Mutations in a minibinder against a Dps family protein from Microcella

The target was a Dps family protein from Microcella.

Target sequence: MATVTAAPQGAKTAELTKGVAAHLTPVVIDLMALAVEGKQAHWHVRGVNFMPVHELLDALVDHAREFSDLAAERIVTLGQPLDARVATIGATTTVPAVSEGFQSTDALVAEVIAGIDATLVTLRSAIDELDEIDPVSQDLAIAITAALEKDRWFLFAHIAA

Starting binder sequence: QWTAEEFQAFAEAIRELFFGSRYSRRALRRIRAAMRSSLGDTPGLRSAMRNALRHAARNDPDPEAREFARELLEELERSEQ

In silico complex, binder last:
């Protein structure tokens, strides 16, 4: 664990922790947006396979919320702040909005998969950048990636058939 | 109305574009087909197409795929007018 008490060590520690914040903050933002969009889809899905999709979307929302908290807490554990307020999420997320109103199961699942895929791109960038900065933070991003890929699989299986 | 087969090809193409594989030009041809089908009439799916094409245009390792993605973005924009 790096010390934060000496100027040269503090500068190196500050550079490391600022790097973690820079690369994990977009992950927090996309996960928060994914939870919002996933819940919107969860409320408005109609049609064939309603109940399994309704439940899968809510599970995705729960996972996205949990992972956003883990990523945000890693940043603050290292002493760095982040800005994940509503206006910031809306302005900076890469997750596309789902369609307004009631939509078919296939349409909303497709739109949510697009949101997962955008989040996975952000996660891949974080994994790549954190490799030389902080392996512990990288490990968190890897774990989130694996979990979201599983959620994507479950959702995609409803469309692929 | 779009078919399950059309959506399956579209969803696979989206995945291929984000992972930047050697199959990117094939994925772009599938997105082109989706744009020209009823999938292209669904606003959230049009957003997903736009996002995937922007990603490929900027990030795909294949310069020909990047140019193809830019051409498809122009086509998508024209279809909105």
């Amino acid at each position: 664990m790096a010390t934060v008490t000496a100027a040269p060590q503090g500068a190196k520690t500050a550079e490391l922790t600022k790097g973690v914040a820079a690369h994990l903050t977009p992950v927090v933002i996309d996960l928060m947006a994914l939870a919002v969009e996933g819940k919107q889809a969860h409320w408005h899905v109609r049609g064939v396979n309603f109940m399994p999709v309704h439940e899968l979307l809510d599970a995705l929302v729960d996972h996205a919320r949990e992972f956003s908290d883990l990523a945000a807490e890693r940043i603050v554990t290292l002493g760095q702040p982040l800005d994940a307020r509503v206006a910031t999420i809306g302005a900076t997320t890469t997750v596309p909005a789902v369609s307004e109103g009631f939509q078919s199961t296939d349409a909303l699942v497709a739109e949510v998969i697009a949101g997962i895929d955008a989040t996975l791109v952000t996660l891949r960038s974080a994994i790549d950048e954190l490799d030389e900065i902080d392996p512990v933070s990288q490990d968190l991003a890897i774990a989130i990636t694996a979990a979201l890929e599983k959620d994507r699989w479950f959702l995609f299986a409803h469309i692929a058939a | 109305q779009w078919t399950a087969e059309e959506f399956q090809a579209f969803a696979e193409a989206i995945r291929e574009l984000f992972f930047g594989s050697r199959y990117s030009r094939r994925a772009l041809r599938r997105i082109r087909a989706a744009m020209r089908s009823s999938l292209g009439d669904t606003p959230g799916l049009r957003s997903a197409m736009r996002n995937a094409l922007r990603h490929a245009a900027r990030n795909d390792p294949d310069p020909e795929a990047r140019e193809f993605a830019r051409e498809l973005l122009e086509e998508l924009e024209r279809s909105e007018q």

All structures and outcomes described here were predicted by computation, and none was tested experimentally.

Round 1 changed Glu12 to Pro in the binder's first helix. The starting design had no reliable placement on the target, so no contacts could be assigned to its residues. The mutant was predicted to bind more weakly and also lacked a reliable placement. Proline cannot donate a backbone hydrogen bond and may have disrupted the helix.

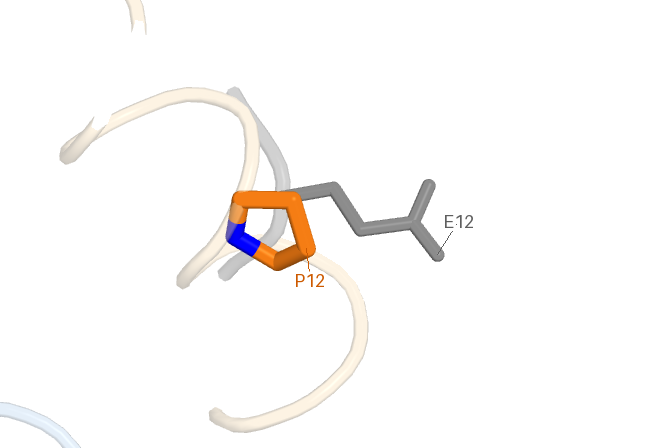
Glu12 to Pro, with the old binder overlaid on the new pose and the old side chain gray and the new orange; target residues, blue in these close-ups, are too distant to appear. Dashes in these pictures mark polar contacts in a single prediction; the text follows the consensus of the predictions, so the two can differ.

Round 2 changed His55 to Tyr in the third helix, again with no known contacts. This variant underperformed the starting design in silico. Its position on the target remained uncertain, leaving no structural explanation.

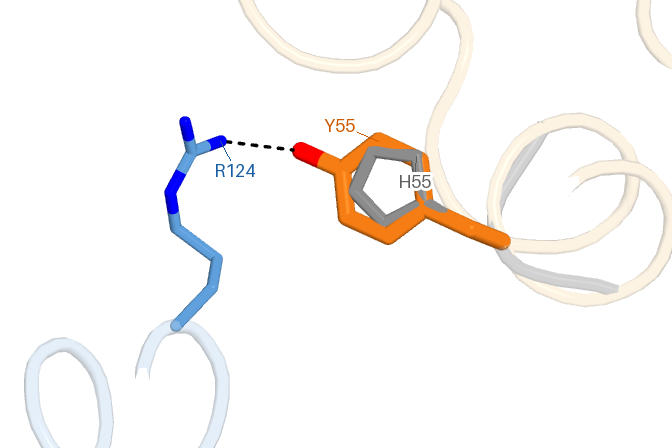
His55 to Tyr, with the old binder overlaid on the new pose, beside target Arg124.

Round 3 returned to the unplaced Glu12, changing it to Tyr. Predicted affinity was lower, and no dependable pose emerged. Tyrosine fits a helix far better than proline, so the two results might instead share a cause in the loss of glutamate.

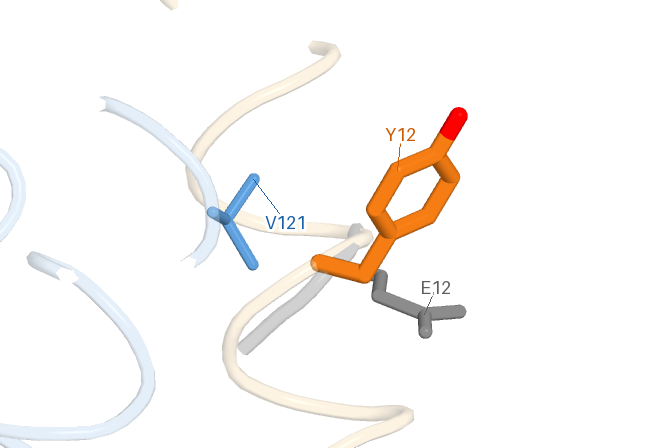
Glu12 to Tyr, with the old binder overlaid on the new pose, beside target Val121.

Round 4 combined Phe7 to Ala with Phe19 to Gln, both in the first helix and neither with established contacts. The pair was inferior by the score, and the binding mode stayed unresolved. Both mutations removed hydrophobic surface, but their effects could not be separated.

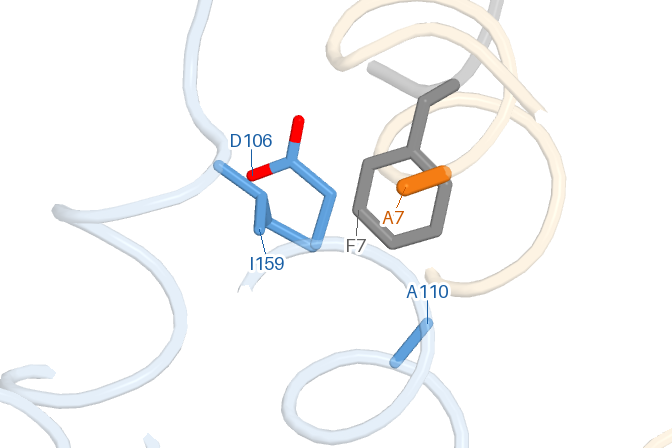
Phe7 to Ala, with target Asp106, Ala110 and Ile159.

In round 5, Phe18 to Arg altered another first-helix residue with no assigned partner. The design was predicted to bind more weakly and could not be placed with confidence. A charged side chain may have been unsuitable where a hydrophobic one had stood.

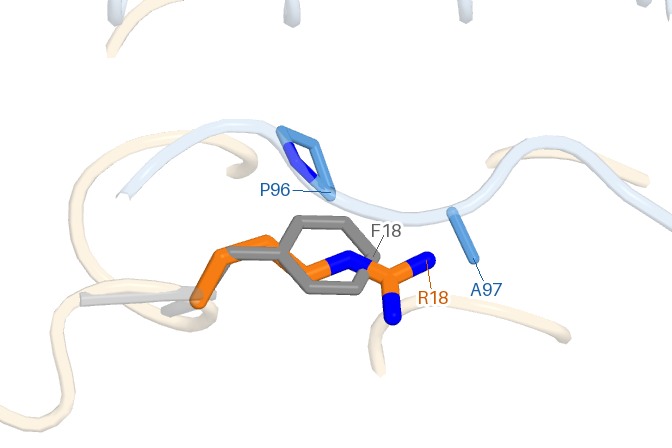
Phe18 to Arg, with the old binder overlaid on the new pose, near target Pro96 and Ala97.

Round 6 tested Phe7 to Val alone, still without known contacts for the phenylalanine. It underperformed in silico and yielded no trustworthy pose. Both smaller residues tried here were thus in weaker-scoring designs, which tentatively suggested a need for bulk.

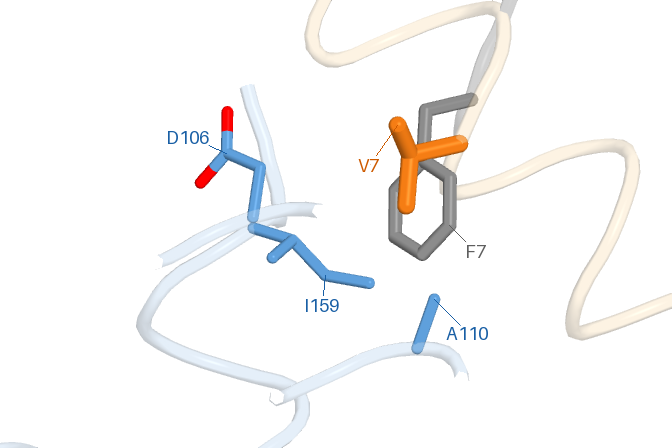
Phe7 to Val, with target Asp106, Ala110 and Ile159.

Round 7 changed Phe18, whose partners were still unknown, to Leu. The mutant was predicted to bind more tightly and became the best design so far. It adopted a credible pose, with Leu18 resting against Ala118 and Val121 on a target helix. Leucine probably suited this small nonpolar patch by being less bulky than phenylalanine and, unlike arginine, uncharged.

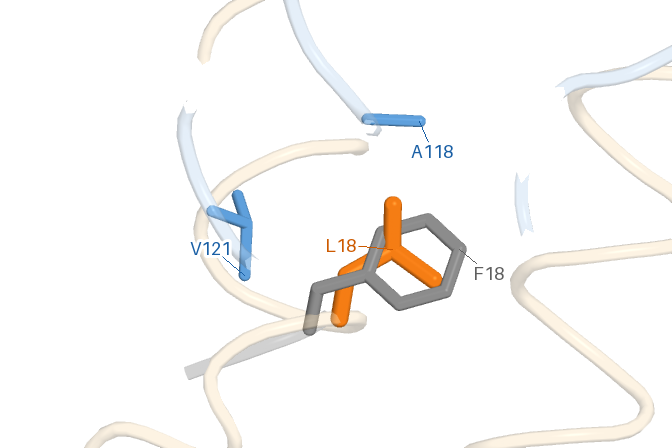
Phe18 to Leu, with the old binder overlaid on the new pose, beside target Ala118 and Val121.

Round 8 changed Asn51 to Ser in the Leu18 design. The asparagine, in the third helix, lay against Pro96 in a target loop. Predicted affinity was much lower. The pose became uncertain again, perhaps because serine was too short to maintain the loop contact.

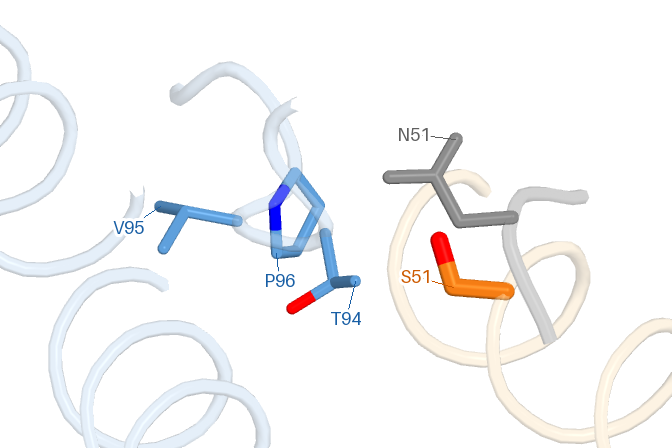
Asn51 to Ser, with target Thr94, Val95 and Pro96.

Round 9 changed Leu45 to Ile, at a third-helix position that contacted target Ala110 and Glu111. The variant was far inferior by the score and lost its defined placement. As the two residues are equal in size, shape was the likely cause: isoleucine branches next to the backbone, which alters its fit and is less favorable in a helix.

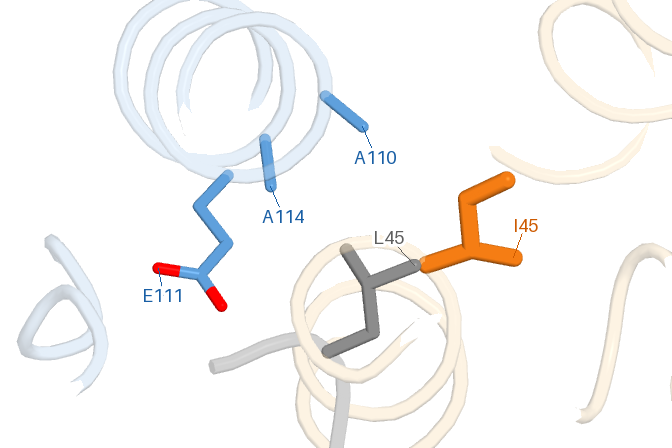
Leu45 to Ile, with target Ala110, Glu111 and Ala114.

Round 10 paired Leu18 to Trp with Leu45 to Val. The first leucine touched target Ala118 and Val121, and the second Ala110 and Glu111. This design was predicted to bind much more weakly, and no reliable pose remained. Tryptophan may have been too large for its patch, while valine shares the branching of isoleucine, so either could have been responsible.

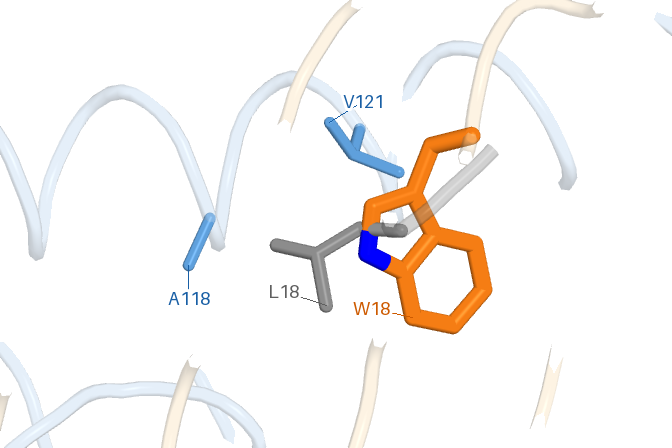
Leu18 to Trp, with target Ala118 and Val121.

Round 11 shortened Gln8 to Asn in the first helix, where the glutamine only grazed target Arg152 and Phe156. The mutant underperformed the best design so far in silico, and its placement was uncertain. Such light contacts explained little, although asparagine's poorer helix-forming tendency may have contributed.

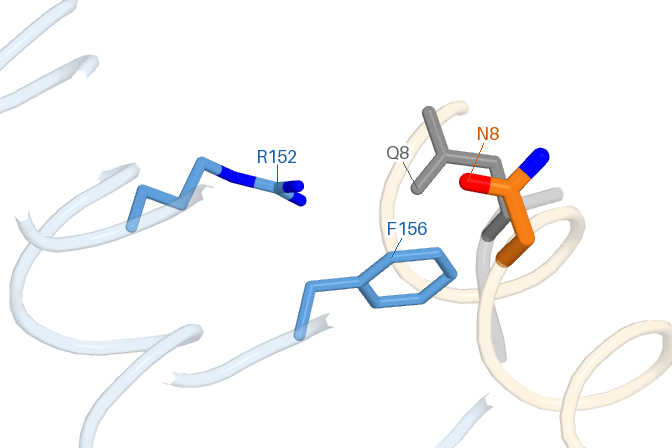
Gln8 to Asn, with target Arg152 and Phe156.

Round 12 combined Ala9 to Glu with Phe19 to Leu. Ala9 had no persistent contact with the target, whereas Phe19 lay against target Val121 and Arg124. Predicted affinity was higher, and both mutations were carried forward alongside Leu18. Glu9 likewise stayed clear of the target, and Leu19 kept only the Val121 contact. The contacts did not explain the gain, and neither mutation could be credited alone.

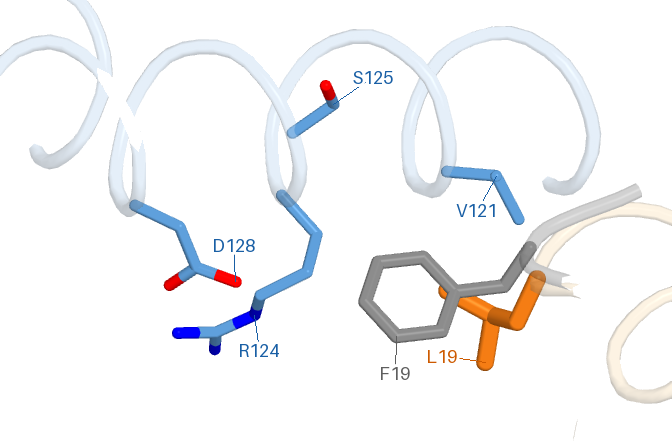
Phe19 to Leu, with target Val121, Arg124, Ser125 and Asp128.

Round 13 changed Ala4 to Lys near the start of the first helix, where the alanine touched target Ala160. The mutant was predicted to bind much more tightly and became the best design so far. Lys4 lay along target Asp106 and Ile159, formed a salt bridge with Asp106 and hydrogen-bonded to the backbone of His158. The pose also shifted. Binder Glu5 reached target Ala161, Phe7 moved from Ala110 to Asp106 and Ala107, and Trp2 left Asp106 and Ala110. Lysine's length and positive charge probably anchored this end of the helix through interactions unavailable to alanine.

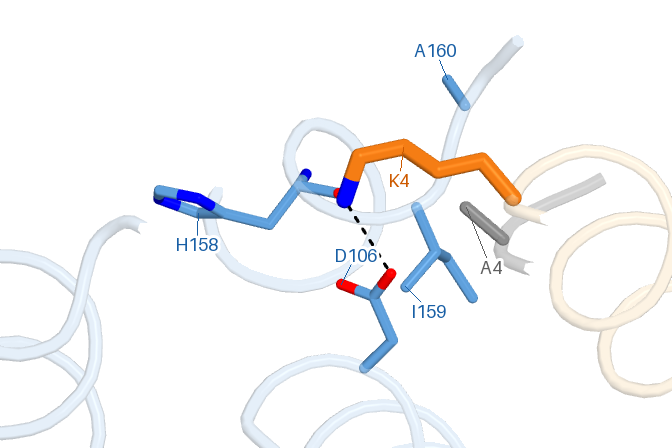
Ala4 to Lys, with the old binder overlaid on the new pose, among target Asp106, His158, Ile159 and Ala160.

Round 14 combined Lys4 to Leu with Arg15 to Thr. Lys4 engaged target Asp106, His158 and Ile159. Arg15, in the same helix, formed a salt bridge with target Asp117 but also sat near the like-charged Arg152. The pair was far inferior by the score. Leu4 contacted target Phe156, Ile159, Ala160 and Ala161, while Thr15 merely brushed Asp117 and Val121. The pose shifted, reversing the earlier contact changes at Trp2, Glu5 and Phe7. The new hydrophobic contacts and the removal of like charge apparently did not make up for the lost salt bridges, though each mutation's share was unknown.

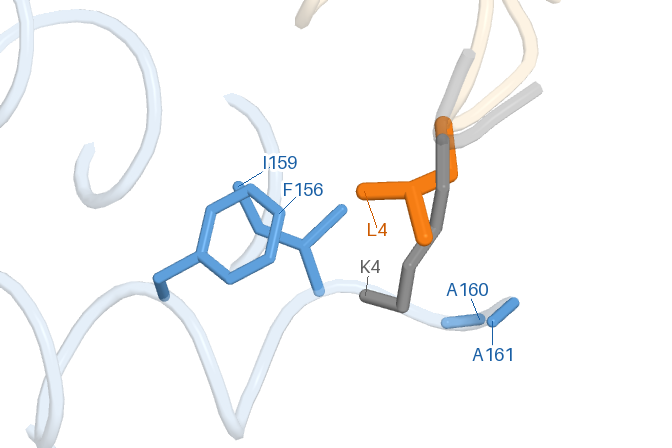
Lys4 to Leu, with the old binder overlaid on the new pose, among target Phe156, Ile159, Ala160 and Ala161.

Round 15 changed Leu39 to Val in a binder loop, at a position with no lasting target contact. Predicted affinity was essentially unchanged, and the mutation was not kept. Val39 also stayed off the target, which probably explained the neutral result. Elsewhere, Asn51 gained a hydrogen bond to the backbone of target Thr94, Lys4 lost its packing against Asp106, and Leu19 lost contact with Asp117 and Leu120.

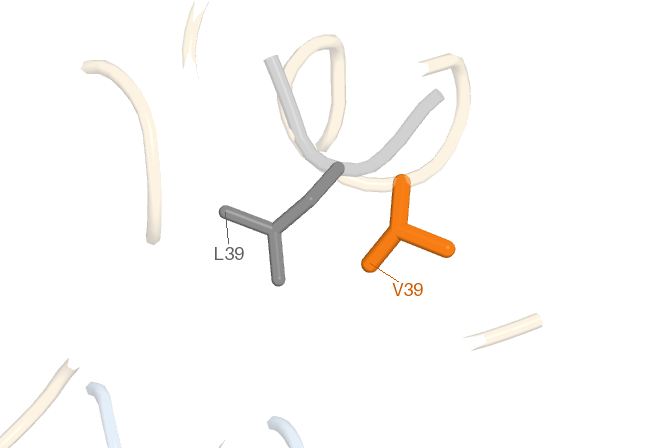
Leu39 to Val, with no target residue near enough to be drawn.

The best design overall came from round 13 and carried Ala4 to Lys, Ala9 to Glu, Phe18 to Leu and Phe19 to Leu. It was predicted to bind much more tightly than the starting design, and its interface was modelled with confidence.

Final binder sequence: QWTKEEFQEFAEAIRELLLGSRYSRRALRRIRAAMRSSLGDTPGLRSAMRNALRHAARNDPDPEAREFARELLEELERSEQ

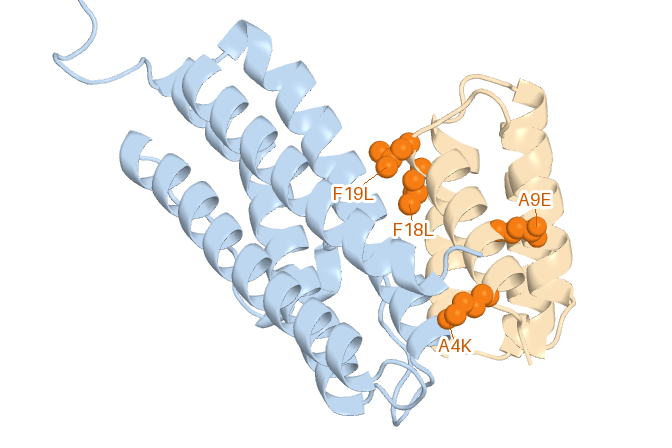
The final complex, with the target pale blue, the binder pale orange and the side chains that differ from the start as orange spheres.

Overall, the predictions favored a first helix with positive charges facing the target's aspartates: Lys4 at Asp106, where it also reached the His158 backbone, and, less certainly, Arg15 at Asp117. They favored medium-sized aliphatic residues around target Val121, with Leu18 also touching Asp117 and Leu19 reaching Asp117, Leu120 and Arg124 in the final model. Bulky Phe7 covered target Asp106, Ala107 and Ile159, while Gln8 and Glu12 lay against Phe156, and Gln8 hydrogen-bonded to the Ala161 backbone. In the third helix, the predictions favored Leu45 against target Glu111 and Asn51 against Pro96.

The predictions disfavored branching next to the backbone at binder position 45, shorter side chains at 7, 8 and 51, proline or tyrosine at 12, tyrosine at 55, and arginine or an aromatic ring at 18, although tryptophan there was never tested alone. They also argued against removing the positive charges at positions 4 and 15 together.